# Mutating a minibinder against a bacterial XRE family regulator

A methionine projects from a helix of the target, offering a flexible, nonpolar side chain about one turn away from a negatively charged aspartate. The target is a bacterial XRE family transcriptional regulator, possibly a single domain of it, and the binder is a helical minibinder of 76 residues.

Target sequence: MHVEKGSSNAYADLDTPDADAMQRKAMLVMRIIDVISAKALGLAQASALMEIEASCLEAWLRGHFRDTDETVLHACLHLLEIQRH

Starting binder: MDDRLRGLLAAVYRYADEVERTAGLPRSKIRAIYKFARMLERKVNKGIRENLPLAVKINIANQSRIHIILLKGYLN

All structures and effects on binding here are computed rather than measured, with each outcome reflecting how a structure prediction model judges the interface.

In the starting model, binder helix 3 lies across that methionine, M30, and reaches target A10, Y11 and L14, while binder helix 2 runs past target S7, A10 and L14. Each round mutates the parent, meaning the best design so far, and is compared with it.

## Round 1: I66E

I66E makes predicted binding much weaker. In the parent, binder I66 rests against target M27 and M30, whereas the variant has no reliable placement on the target. Burying a carboxylate between methionines probably strips it of water without supplying a polar partner.

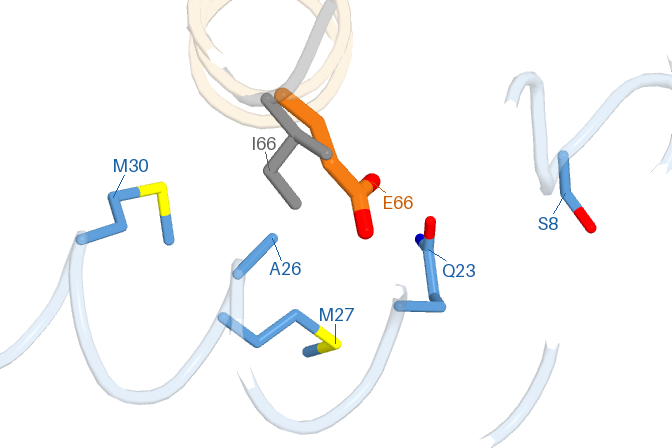
I66E overlaid on the parent's pose, with the old side chain gray, the new one orange and target residues, including A26, M27 and M30, blue. In every panel, a dashed line is a polar contact in that particular model; some don't hold up in repeat predictions, and the text doesn't count them.

## Round 2: L70K

L70K is predicted to impair binding severely. Binder L70, on helix 3, covers target A10, Y11 and L14, and with lysine there the docking becomes uncertain. Lysine has a hydrocarbon stem, but its charged tip likely suits this largely nonpolar patch poorly.

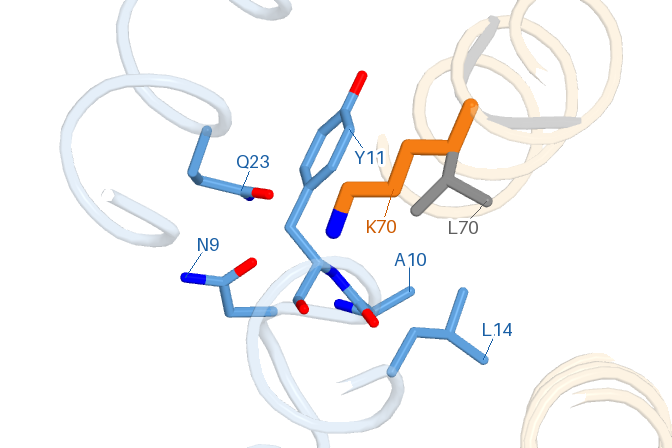
L70K laid onto the parent's pose beside target A10, Y11 and L14.

## Round 3: F36E

With F36E, predicted binding is far weaker. The parent's F36 ring extends from helix 2 to target S7 and A10; the mutant yields no trustworthy complex. Such small target residues may need a broad nonpolar face against them, which glutamate lacks.

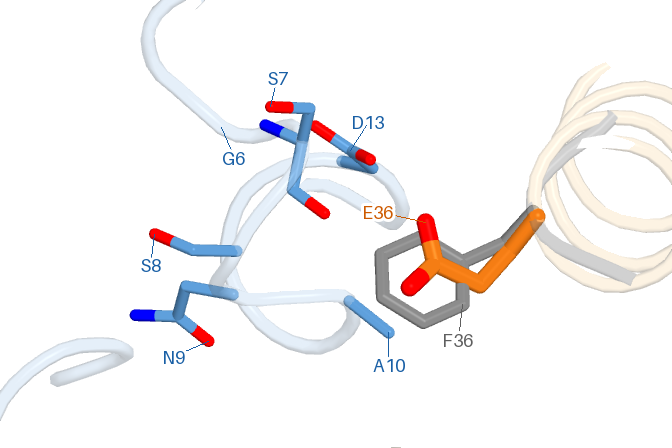
F36E in the parent's pose, near target S7, S8, A10 and D13.

## Round 4: K29L/K72M

The pair K29L/K72M greatly weakens predicted binding. In the parent, binder K29 hydrogen-bonds to the backbone of target L14, and binder K72 lies along target R62. The variant cannot be placed with confidence. Leucine's side chain cannot donate that hydrogen bond, and both mutations remove positive charge, but their effects cannot be separated.

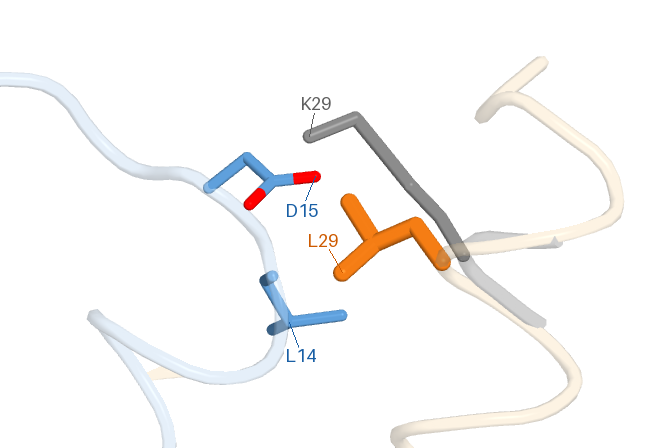
K29L superposed on the parent's pose, with target L14 and D15.

## Round 5: L70E

Predicted binding falls steeply with L70E. The binder leucine's contacts with target A10, Y11 and L14 give way to an unresolved binding mode. Since both lysine and glutamate fare badly here, the likely problem is burying a charge of either sign.

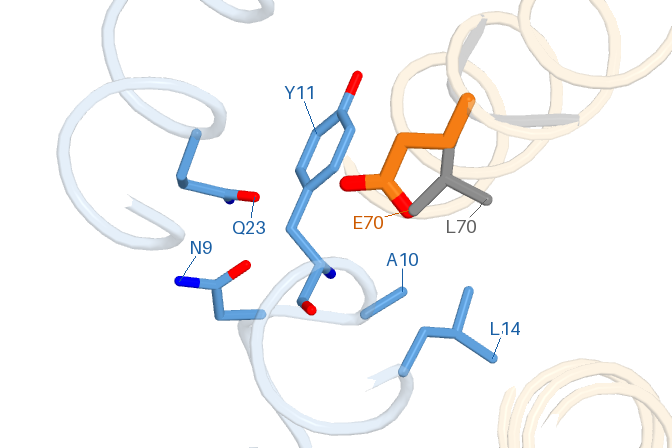
L70E set in the parent's pose against target A10, Y11 and L14.

## Round 6: A32G/I33Q

A32G/I33Q is predicted to impair binding heavily. On the parent's helix 2, A32 only grazes target D13 and L14, while I33 leans on target L14. No dependable pose emerges for the variant. Glycine may loosen the helix and glutamine may be too polar for the leucine surface, though neither is tested alone.

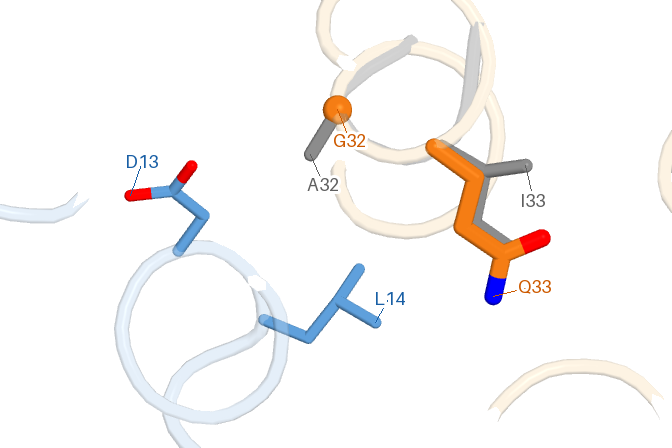
A32G/I33Q overlaid on the parent's pose, next to target D13 and L14.

## Round 7: I66P

I66P leaves predicted binding much weaker. The parent's isoleucine meets target M27 and M30, but the proline variant's position is uncertain. Proline lacks the backbone NH needed for helical hydrogen bonding, so it probably distorts binder helix 3 as well as covering less of the methionines.

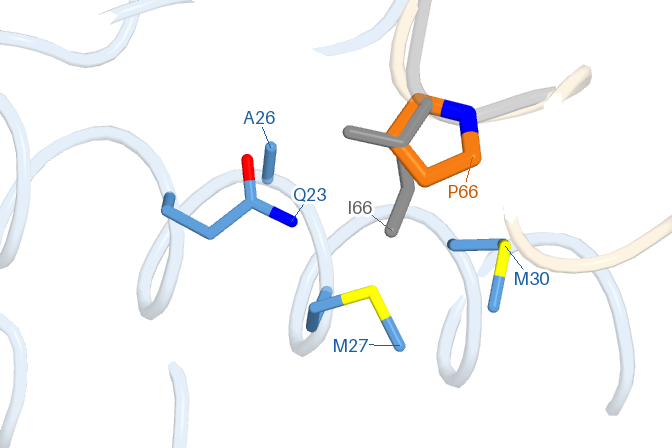
I66P with target Q23, A26, M27 and M30.

## Round 8: G73L

For G73L, predicted binding is far weaker. Binder G73, near the end of helix 3, makes a main-chain hydrogen bond with the backbone of target R62, and the mutant has no convincing docked arrangement. Glycine lets backbones approach closely, and leucine plausibly holds them apart.

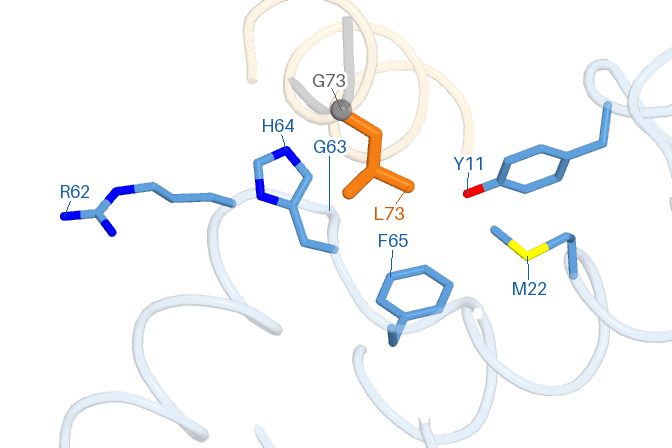
G73L placed in the parent's pose among target Y11, R62, G63, H64 and F65.

## Round 9: N62M

N62M is predicted to impair binding. Binder N62, on helix 3, touches target M30; methionine keeps that contact and also reaches target M27. The contacts do not explain the decline, and they show that touching more of the target need not help.

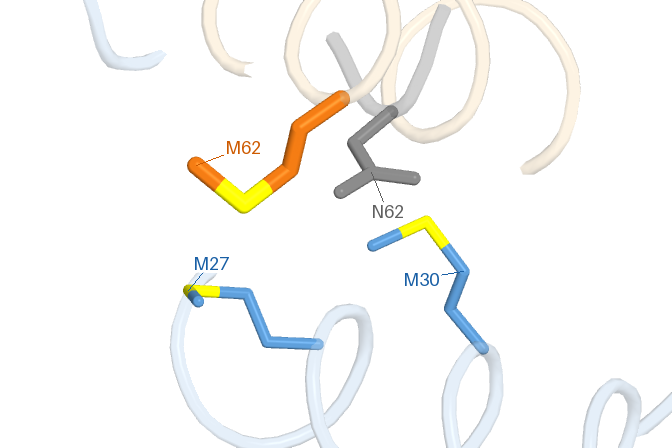
N62M beside target M27 and M30.

## Round 10: N62I

N62I sharply weakens predicted binding. The parent's asparagine sits against target M30, while the isoleucine variant finds no reliable pose. With both hydrophobic replacements faring worse, a small polar residue may suit this position, and isoleucine's branching near the backbone could account for its larger penalty.

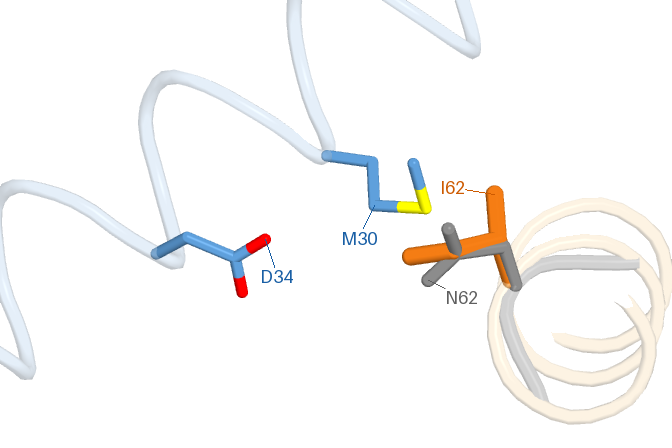
N62I laid onto the parent's pose, near target M30 and D34.

## Round 11: G73W

G73W is predicted to impair binding greatly. The parent's backbone hydrogen bond to target R62 can no longer be assigned, because the complex is too uncertain. As with leucine, the simplest reading is that binder position 73 has no room for bulk.

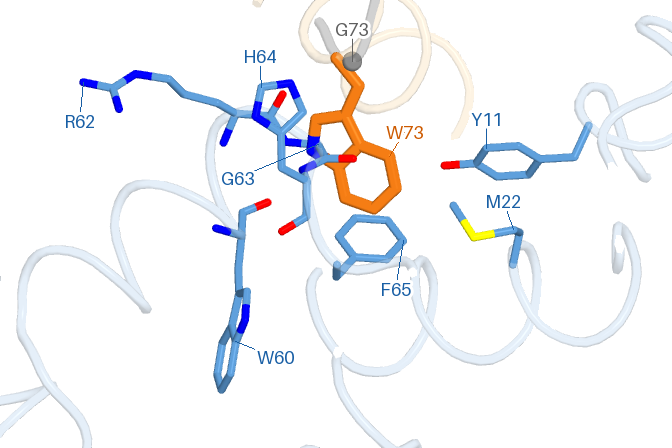
G73W superposed on the parent's pose, with target Y11, W60, R62, H64 and F65.

## Round 12: Y74M

With Y74M, predicted binding is stronger. Both the old and new side chains reach from binder helix 3 to target L14, so the partner alone does not explain the gain. Flexible methionine may settle against the leucine more easily than a rigid ring. Y74M is carried forward into the parent.

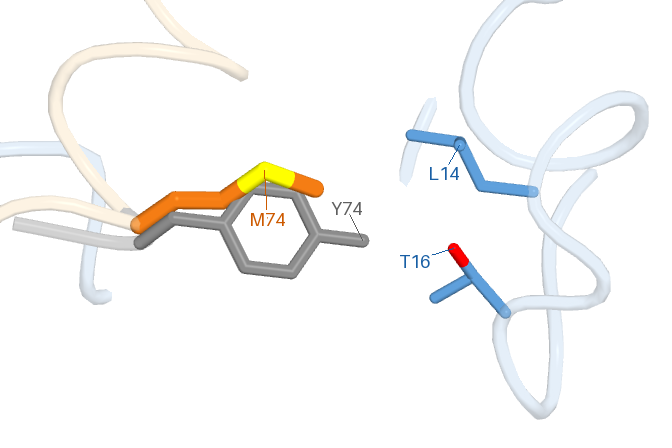
Y74M next to target L14 and T16.

## Round 13: R65K

R65K is predicted to improve binding. Like arginine, the lysine on binder helix 3 lies against target M30 and forms a salt bridge with target D34. Elsewhere, binder I69 gains contact with target V29, while binder K29 loses its hydrogen bond to target L14 and binder F36 leaves target S7. The slimmer lysine may let helix 3 seat more snugly. The parent is now R65K/Y74M.

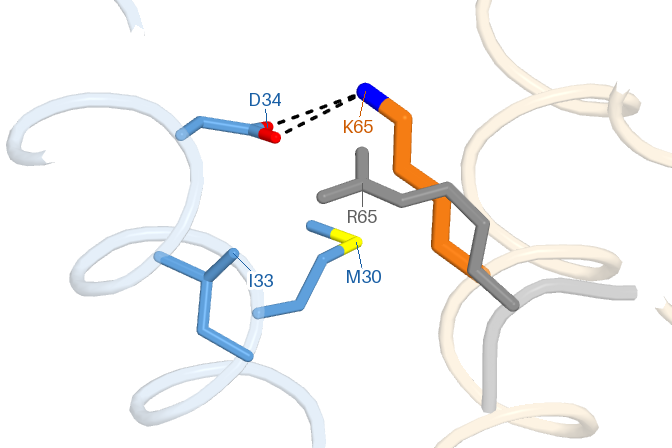
R65K with target M30, I33 and D34.

## Round 14: K29H/L70S

Predicted binding is much weaker with K29H/L70S. In this parent, binder K29 rests on target L14 and binder L70 spans target A10, Y11 and L14; the variant's placement is unresolved. Small, polar serine would likely leave that patch uncovered, in keeping with rounds 2 and 5, but the histidine may contribute too.

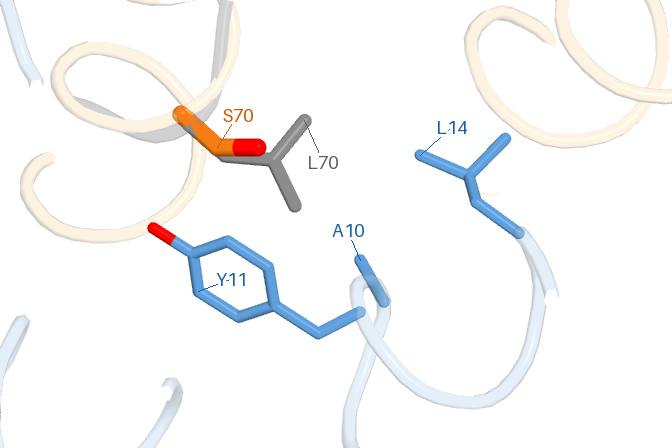
L70S overlaid on the parent's pose, facing target A10, Y11 and L14.

## Round 15: A11E

A11E leaves predicted binding essentially unchanged. Binder position 11 is on helix 1, where neither alanine nor glutamate makes a persistent contact with the target. The new charge can presumably stay in water. The parent keeps alanine.

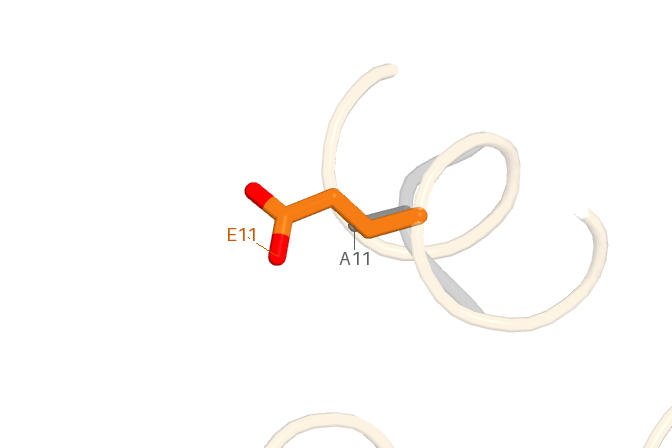
A11E, with no target residue close enough to be drawn.

## Round 16: I33M/H67F

I33M/H67F makes predicted binding stronger. On binder helix 3, H67 only brushes target A10, whereas phenylalanine packs against it. On binder helix 2, methionine at 33 keeps just a marginal version of isoleucine's contact with target L14, and binder K29 trades packing on that leucine for a hydrogen bond to its backbone. Better nonpolar cover of target A10 is a plausible cause, although neither mutation is isolated. Both join the parent.

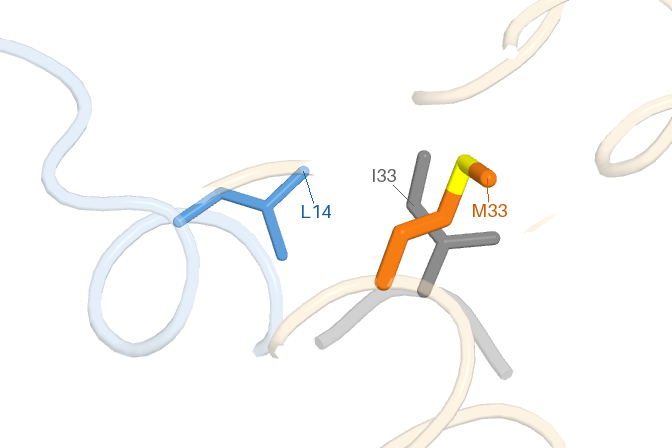
I33M beside target L14.

## Round 17: A32E

Predicted binding stays about the same with A32E. Alanine and glutamate alike only skim target D13 and L14 from binder helix 2. At this rim position, the carboxylate can probably turn toward solvent and away from the aspartate. The mutation is not carried forward.

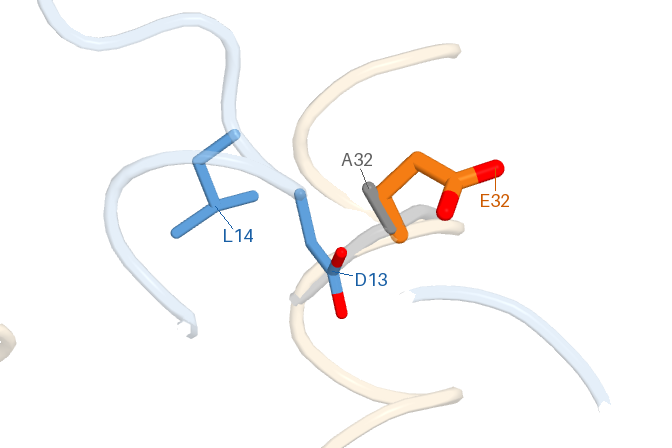
A32E near target D13 and L14.

## Round 18: K43H

K43H has little effect on predicted binding. Binder K43, on helix 2, touches E4 in a target loop, and histidine makes no lasting contact in its place. That peripheral contact therefore seems to contribute little. The parent retains lysine.

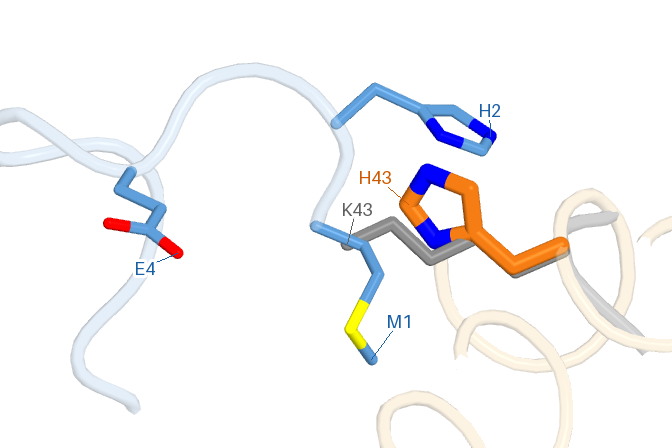
K43H with target M1, H2 and E4.

## Round 19: F67I/L70F

F67I/L70F is predicted to impair binding severely. Isoleucine at binder 67 scarcely reaches target A10, which the parent's ring covers, while phenylalanine at 70 retains leucine's partners, target A10, Y11 and L14. Binder F36 gains contact with target D13, and binder I66 loses target A26. A larger residue at 70 and a smaller one at 67 may shift helix 3, but either mutation could be responsible. The parent stands.

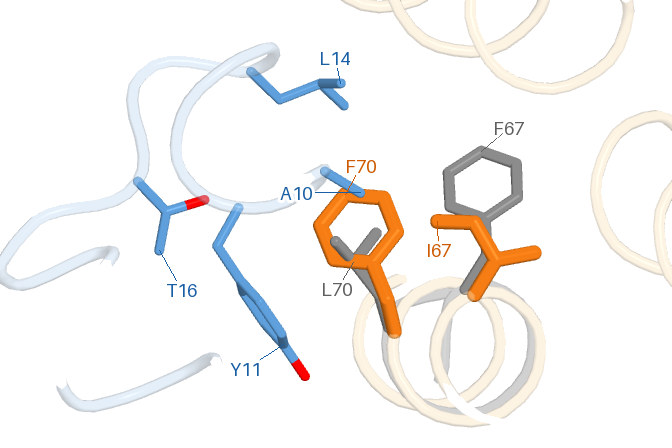
F67I/L70F against target A10, Y11, L14 and T16.

## The resulting design

The best design of the series carries I33M/R65K/H67F/Y74M. Its predicted binding is much stronger than that of the start, and its interface is modelled with confidence.

Final binder: MDDRLRGLLAAVYRYADEVERTAGLPRSKIRAMYKFARMLERKVNKGIRENLPLAVKINIANQSKIFIILLKGMLN

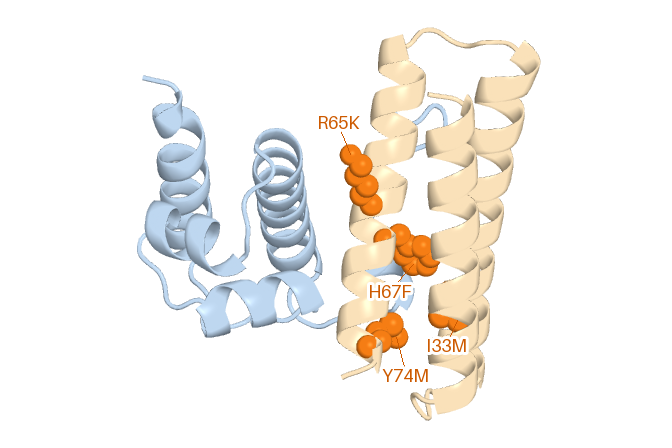
The whole final complex, with the target pale blue, the binder pale orange and side chains that differ from the start as orange spheres.

## What this target wants from a binder

The predictions favor a nonpolar face on binder helix 3, with I66 against target A26, M27 and M30, and L70 over target A10, Y11 and L14. Binder I69 extends this face to target V29, M30, I33 and F65, though it is never varied. Glycine is favored at binder 73, where the backbone bonds to target R62.

Around that core, the predictions favor the binder's aromatic F36 near target A10, flexible M74 on target L14, polar N62 beside target M30, and K65 pairing with target D34. Binder M33 and F67 are supported only as a pair, as is keeping K29 and K72. Binder positions 11, 32 and 43 each tolerate the single mutation tried.

The changes to avoid are charge at binder 70, glutamate at 36 or 66, proline at 66, bulk at 73, hydrophobic replacements at 62, and the pairs K29L/K72M, A32G/I33Q, K29H/L70S and F67I/L70F. Overall, the predictions favor nonpolar side chains sized to fit the core, with charges kept at its edges.